# Side-chain changes in a minibinder against a DUF3467 domain-containing protein

The target was a DUF3467 domain-containing protein from Bacteroidota.

Target sequence: MEEQNNNQLQIELKEEVAQGTYANLAIITHSSSEFILDFVRVMPGVPKAGVQSRIIVAPEHAKRLLRALEDNIAKYERAFGPIRISEESPMPPLSVVKGEA

Starting binder sequence: SMTSKEAKEKAEKLLKENNVDLEVFVRKYGEGVWLFVFQSKDGKLSISILVMLPPDVVKDYEDKFEDYDHPSENGELIKLVPKIVFKVLKEN

In silico complex, binder last:
């Protein structure tokens, strides 16, 4: 099976990455050409907050990532019940709803 | 504890003190879970900061973002904004 994979995408997870990265603050910015997602870890007693991972994606990719995450969250909530967050209001002025559907 | 409205007002005061002309929107999603959005009026700059920190972690007011560097032409402004958020939340 592995010898048949020369024509297929192979994904490697290196040990340094496999342990994962804990983040408790995210800074999301954009330019016309890209989105930058900075995942930061802030810890008690540590004088500096470190950016643990910086992800740079094209705007189309950022939009598709959002949709994929929303879908995965919906499936999670179907299986395990709602994820509780305290703020109920939709995000103000971030989107213009075309078609006023 | 501090409300979204109080946090917004504190952030606006700090923006004025730093001569920064950004609009700010704040959502509190739970204890230690916040969204701050800073936007320019022309819509060309938007900075979203999602905080998922225990409140006691925020009390450590050292300058936690001193070495934060950003490649944007607005990098100095983007660097300042997390410092404002941290200062707002520390004073809770």
């Amino acid at each position: 099976m592995e010898e048949q994979n020369n024509n297929q995408l192979q994904i490697e997870l290196k040990e340094e990455v496999a342990q994962g990265t804990y983040a408790n603050l995210a800074i999301i910015t954009h330019s016309s050409s890209e989105f930058i997602l900075d995942f930061v870890r802030v810890m008690p007693g540590v004088p500096k907050a470190g950016v643990q991972s910086r992800i740079i994606v094209a705007p189309e990719h950022a939009k598709r990532l959002l949709r994929a995450l929303e879908d995965n969250i919906a499936k999670y909530e179907r299986a395990f019940g709602p994820i509780r967050i305290s703020e109920e209001s939709p995000m103000p002025p971030l989107s213009v709803v075309k078609g006023e559907a | 504890s501090m409300t979204s409205k109080e946090a917004k007002e504190k952030a606006e005061k700090l923006l004025k003190e730093n001569n920064v002309d950004l609009e700010v929107f704040v959502r509190k999603y739970g204890e230690g879970v916040w969204l701050f959005v800073f936007q320019s009026k022309d819509g060309k700059l938007s900075i979203s900061i999602l905080v998922m920190l225990p409140p006691d972690v925020v009390k450590d007011y050292e300058d936690k973002f001193e070495d934060y560097d950003h490649p944007s032409e607005n990098g100095e402004l983007i660097k300042l904004v997390p410092k404002i958020v941290f200062k707002v939340l520390k004073e809770n």

Every structure and binding outcome described here was computed rather than measured.

## The binder's strands and adjoining loop

The first candidate was Tyr29Phe/His70Leu. Binder Tyr29 lay against target Ile85 and Glu87, while His70 hydrogen-bonded to target Thr29 and touched Ile36. This variant was predicted to bind less tightly than the starting sequence, which remained the parent. It could not be placed reliably on the target, and neither change could be blamed individually.

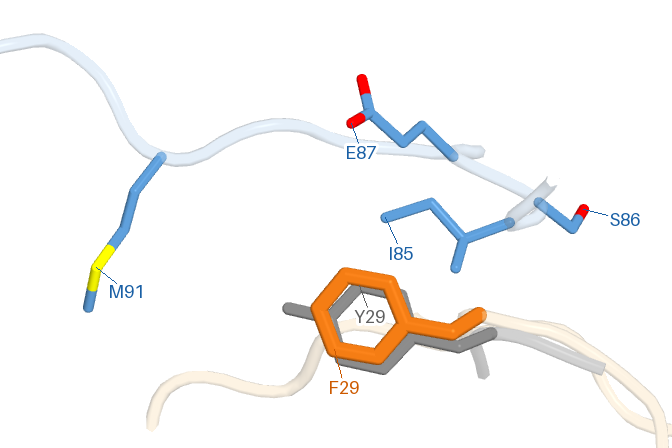
Tyr29Phe near target Ile85, Ser86, Glu87 and Met91, with the old side chain gray, the new one orange and target residues blue. Each close-up shows one of several predicted models, with close polar atoms joined by dashes; the text goes by what most predictions agree on, which may be fewer bonds.

Val51Met/Asp69Gln altered a third-strand valine that only grazed target Asn24 and Leu25, and a loop aspartate whose backbone hydrogen-bonded to target Arg54. Predicted affinity was higher, and both changes entered the parent sequence. Met51 rested against Leu25, while Gln69 kept the backbone bond. The longer methionine plausibly reached a nonpolar surface that valine could not.

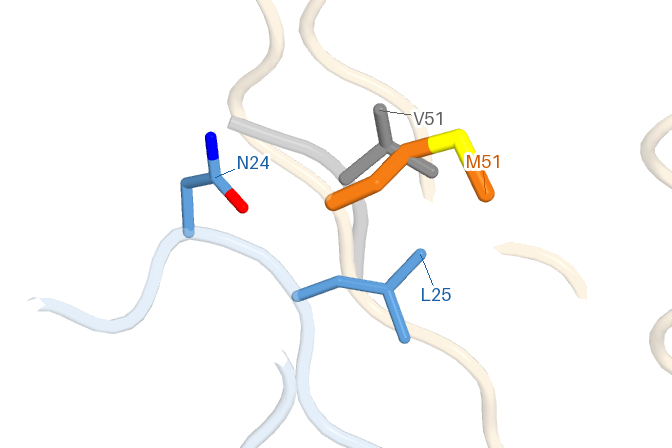
Val51Met beside target Asn24 and Leu25.

Lys64Met replaced a loop lysine that, in this parent, merely brushed target residues Val46 to Ala49. The modelled complex was likely tighter, and the change was kept. Met64 contacted target Val42, Lys48 and Ala49 and formed a backbone hydrogen bond with Ala49, although binder Lys28 lost contact with target Glu88. An uncharged chain probably suited this largely nonpolar patch and avoided repulsion from Lys48.

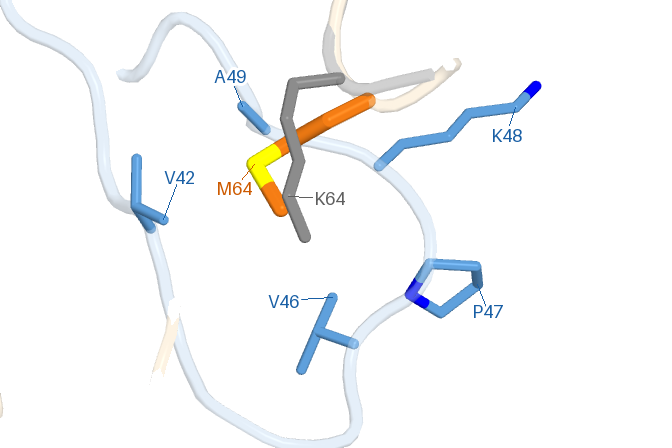
Lys64Met with target Val42, Val46, Pro47, Lys48 and Ala49.

In Ser46Lys/Leu53Phe, the original strand serine skimmed target Ile28, Thr29 and His30, and the loop leucine met target Asn24 and Val42. The pair reduced predicted affinity and was dropped. Lys46 reached His30 and Phe53 added Leu25, but binder Ile49, Val57 and Asp67 lost contacts with target Leu25, Met43 and Lys48, respectively. The added bulk may have displaced neighbors, despite some gains elsewhere.

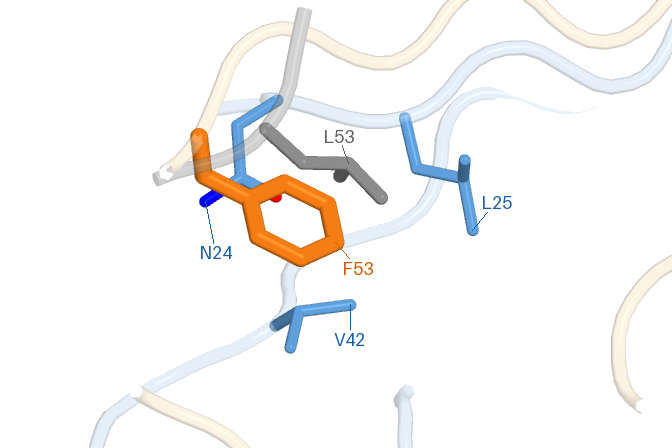
Leu53Phe among target Asn24, Leu25 and Val42.

## The binder's long loop

Gln69Asp restored the original residue at the position whose backbone bonded to target Arg54. The variant was expected to bind about as tightly as the parent sequence, and Gln69 stayed. The bond persisted, as suits a contact that does not use the side chain. This suggested that Met51 had supplied most of the earlier paired gain.

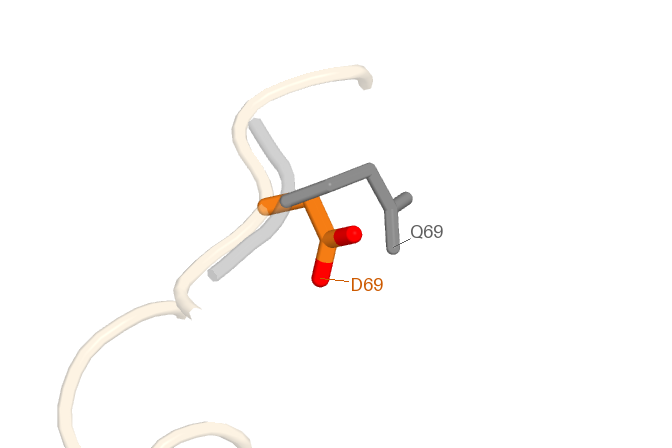
Gln69Asp, with no target residue close enough to be drawn.

Val57Leu enlarged a side chain nestled against target Val42, Met43 and Pro44. Computed affinity was similar, so valine was retained. Leu57 held only Pro44, while binder Arg27 gained contact with target Glu87. The site apparently tolerated extra size without rewarding it.

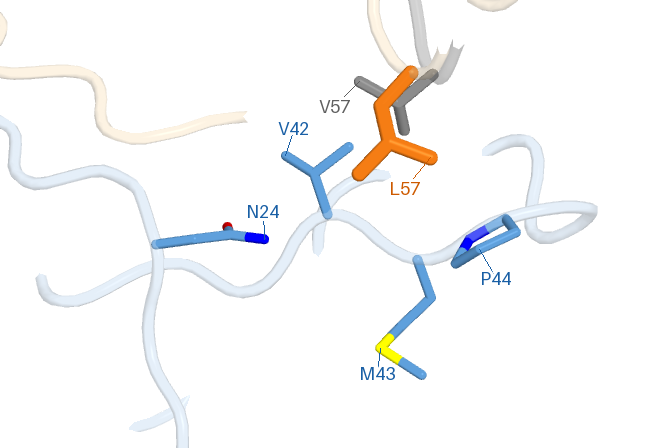
Val57Leu near target Asn24, Val42, Met43 and Pro44.

His70Val removed the imidazole that hydrogen-bonded to target Thr29 and touched Ile36. The predicted complex was likely tighter than the parent's, and Val70 was carried forward. Valine kept the Ile36 contact, the backbone of binder Ser46 now bonded to Thr29, and binder Glu73 engaged target Ser31 and Ser32, though Asp67 no longer lay against target Lys48. A compact side chain may have let the loop settle. The earlier leucine here was larger and had been accompanied by Tyr29Phe.

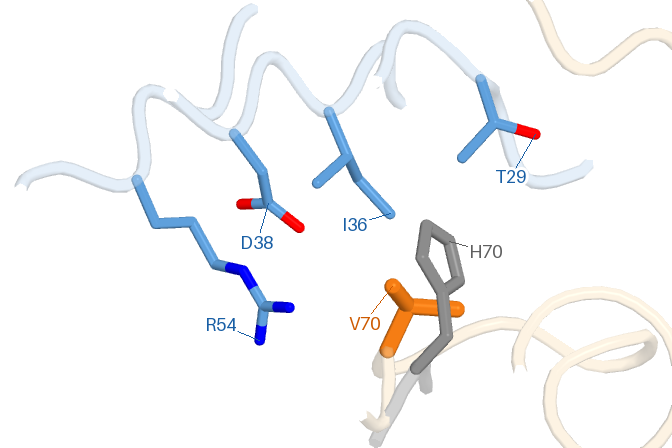
His70Val with target Thr29, Ile36, Asp38 and Arg54.

Phe65His put a polar ring in place of one touching target Val40 and Ala49. The change was neutral for predicted affinity and was not adopted. His65 took over the backbone bond to Ala49 from binder Met64, which also left target Val42, while binder Asp60 bonded to target Gly45. The loop seemed to exchange one set of contacts for a comparable one.

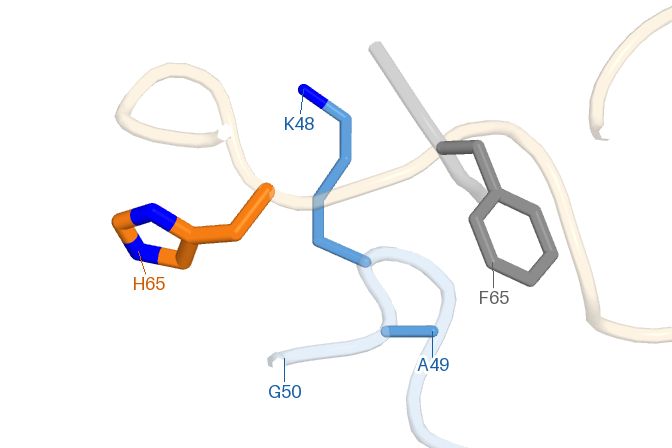
Phe65His near target Lys48, Ala49 and Gly50, with the old binder laid onto the new pose.

## The binder's sheet and neighboring side chains

Ile47Met altered a residue resting on target Thr29, within the binder strand that paired with the target's own. This candidate was predicted to bind far less tightly than the parent sequence and was discarded. Met47 touched both Thr29 and Ile27, while binder Phe65 lost target Val40. These contacts hardly explained so large a decline, although a β-branched isoleucine may have supported the strand better than flexible methionine.

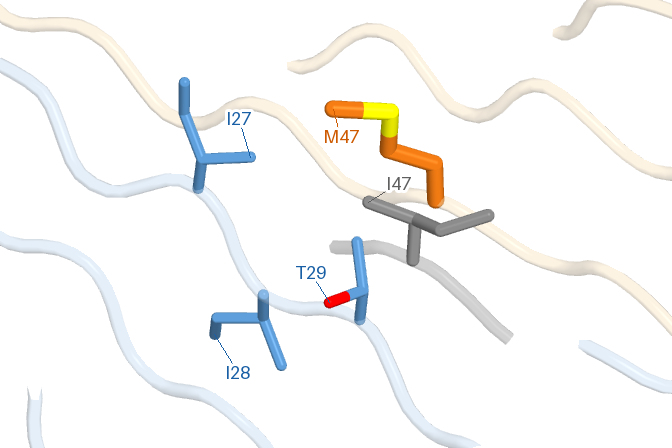
Ile47Met beside target Ile27, Ile28 and Thr29.

Phe65Leu returned to the loop ring that met target Val40 and Ala49. Modelled affinity was similar to the parent's, and Phe65 remained. Leu65 touched target Gly50 instead, and binder Met64 again lost its bond to Ala49. Together with the histidine result, this implied a tolerant position.

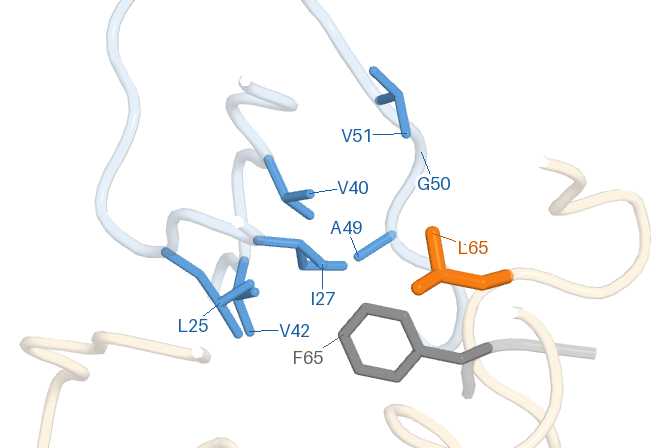
Phe65Leu among target Leu25, Ile27, Val40, Val42, Ala49, Gly50 and Val51.

Val26Trp changed a first-strand residue with no consistent target contact. The computed complex was likely much looser, and the change was rejected. No dependable binding arrangement emerged, so contacts offered no explanation. The large indole may have disturbed the binder's fold or crowded the target.

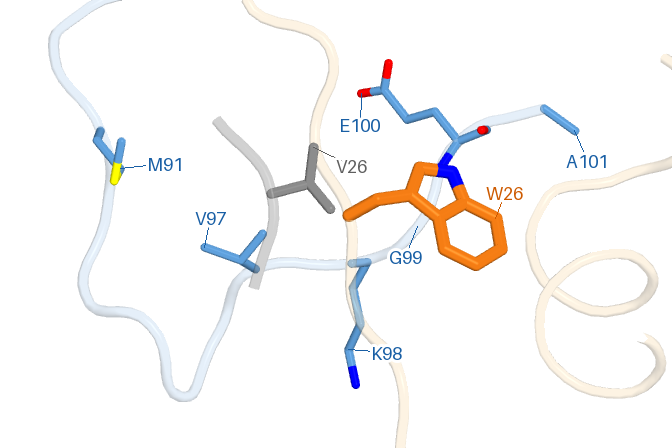
Val26Trp with target Met91 and Val97 to Ala101.

Tyr68Trp/Pro82Leu changed two residues touching target Ile27. The loop tyrosine also contacted target Val51 and Asp38, hydrogen-bonding to the latter, while the proline sat in the second helix. The pair sharply reduced predicted affinity and was not kept. The binder's placement became uncertain. Loss of the tyrosine hydroxyl or crowding around Ile27 could have been responsible, but the changes were not separated.

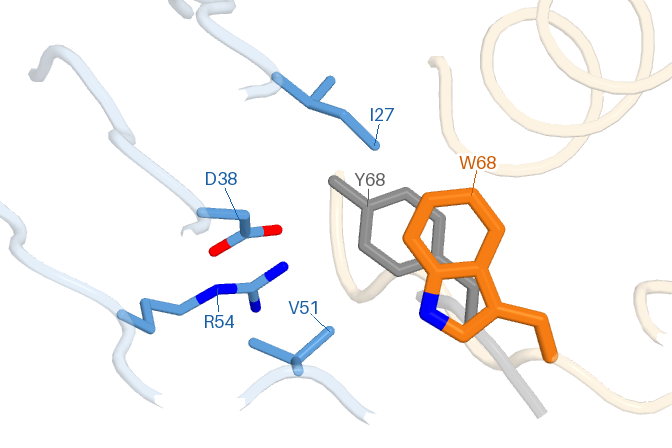
Tyr68Trp with target Ile27, Asp38, Val51 and Arg54.

Leu45Val/Met52Asn involved a loop leucine in marginal contact with target Thr29 and His30, and a strand methionine backbone-bonded to target Asn24. The variant was predicted to bind more tightly and became the parent sequence. Val45 made no lasting contact, and Asn52 kept the backbone bond. Farther away, binder Ser4 and Lys28 hydrogen-bonded to target Glu88, while Phe25 lost target Met91. The benefit appeared indirect and could not be assigned to either change.

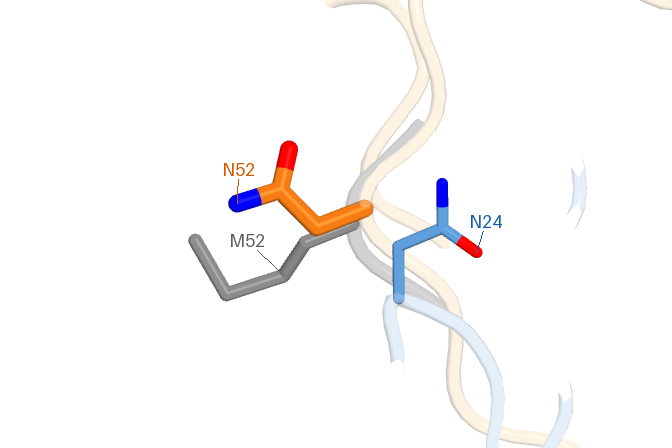
Met52Asn beside target Asn24.

## Contacts around the target's strand ends and Glu88

Tyr68Pro/Glu73Asp replaced the tyrosine spanning target Ile27, Asp38 and Val51, and shortened the glutamate that touched target Ser31 and hydrogen-bonded to Ser32. Predicted affinity was far lower, and the parent sequence stood. Pro68 only grazed Val51, Asp73 made no stable contact, and binder Asp67 lost its salt bridge to target Lys48. Proline offered neither ring surface comparable to tyrosine's nor a hydroxyl, and aspartate was probably too short; either could have mattered.

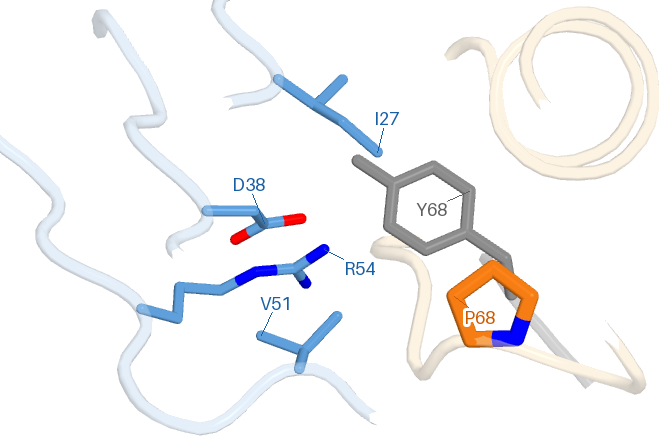
Tyr68Pro with target Ile27, Asp38, Val51 and Arg54.

Lys28Arg/Glu73Gln changed the strand lysine that lay against and backbone-bonded to target Glu88, and neutralized the glutamate at target Ser31 and Ser32. The modelled complex was likely looser, and neither change was retained. Arg28 merely skimmed target Ser86 and Glu88, Gln73 disengaged, and binder Ser72 lost target His30 and Ser31. Both sites seemed sensitive even to conservative changes, although their shares were unresolved.

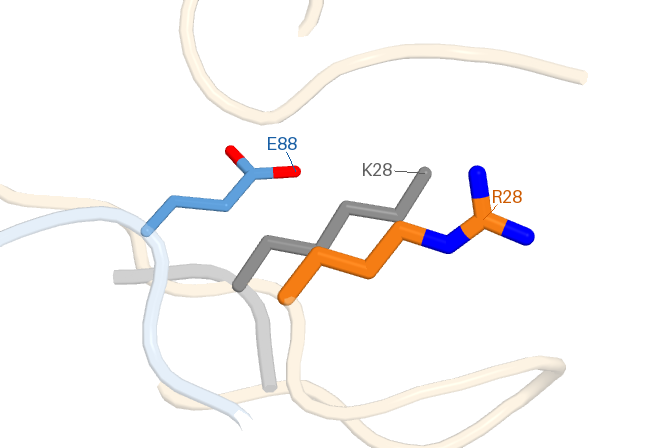
Lys28Arg beside target Glu88.

Pro71Leu replaced a loop proline resting on target Ile36. The substitution reduced expected affinity and was rejected. Leu71 made no sustained contact, while binder Glu66 lost its salt bridge to target Lys48, Ser72 its bond to His30, and Glu73 its contact with Ser31. Proline's rigidity had probably held the loop in a shape that fitted the target.

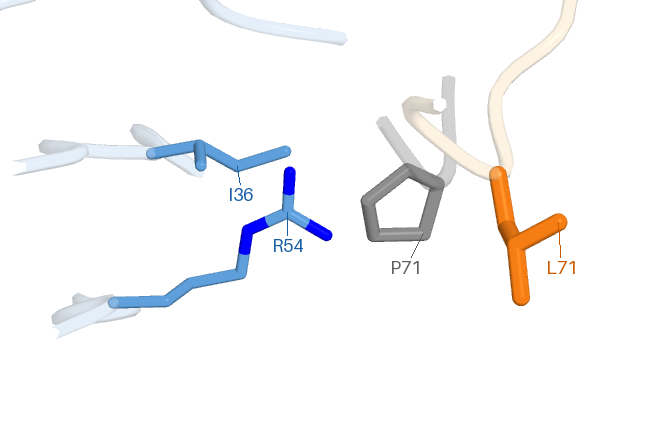
Pro71Leu near target Ile36 and Arg54.

## The interface as a whole

The best design carried Leu45Val/Val51Met/Met52Asn/Lys64Met/Asp69Gln/His70Val. It was predicted to bind far more tightly than the starting sequence, with a confidently modelled interface.

Final binder sequence: SMTSKEAKEKAEKLLKENNVDLEVFVRKYGEGVWLFVFQSKDGKVSISILMNLPPDVVKDYEDMFEDYQVPSENGELIKLVPKIVFKVLKEN

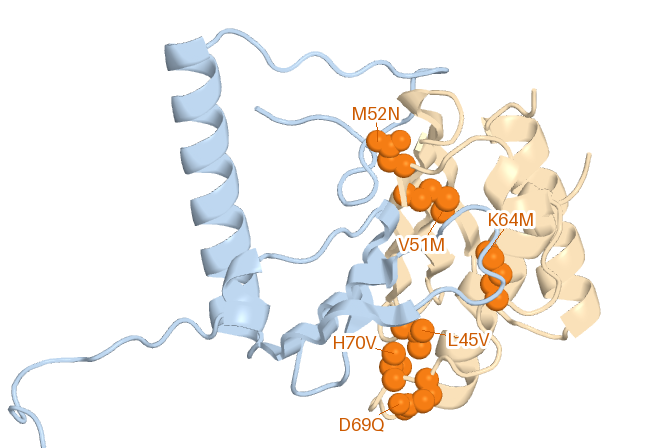
The whole final complex, with the target pale blue, the binder pale orange and side chains that differ from the start as orange spheres.

The predictions favored a binder that extended the target's sheet, with the backbones of Ser48, Leu50 and Asn52 paired to target Ile28, Ala26 and Asn24. Beside this pairing, they favored nonpolar side chains: isoleucine at binder position 47 against target Thr29, Ile49 over Leu25 and Ile27, and a methionine at 51 long enough to reach Leu25.

In the long loop, they favored uncharged Met64 near target Val42, compact Val70, and rigid Pro71 against Ile36. Tyr68, combining an aromatic ring with a hydroxyl for target Asp38, and Glu73, reaching Ser32, appeared worth preserving, as did Lys28 at target Glu88, although these were changed only in pairs. Binder Glu66 and Asp67 complemented the charge of target Lys48.

Positions 57, 65 and 69 tolerated the alternatives tried. The predictions disfavored tryptophan at 26, methionine at 47, leucine at 71 and combined enlargement of 46 and 53. Additional contacts at a changed residue did not by themselves improve predicted binding.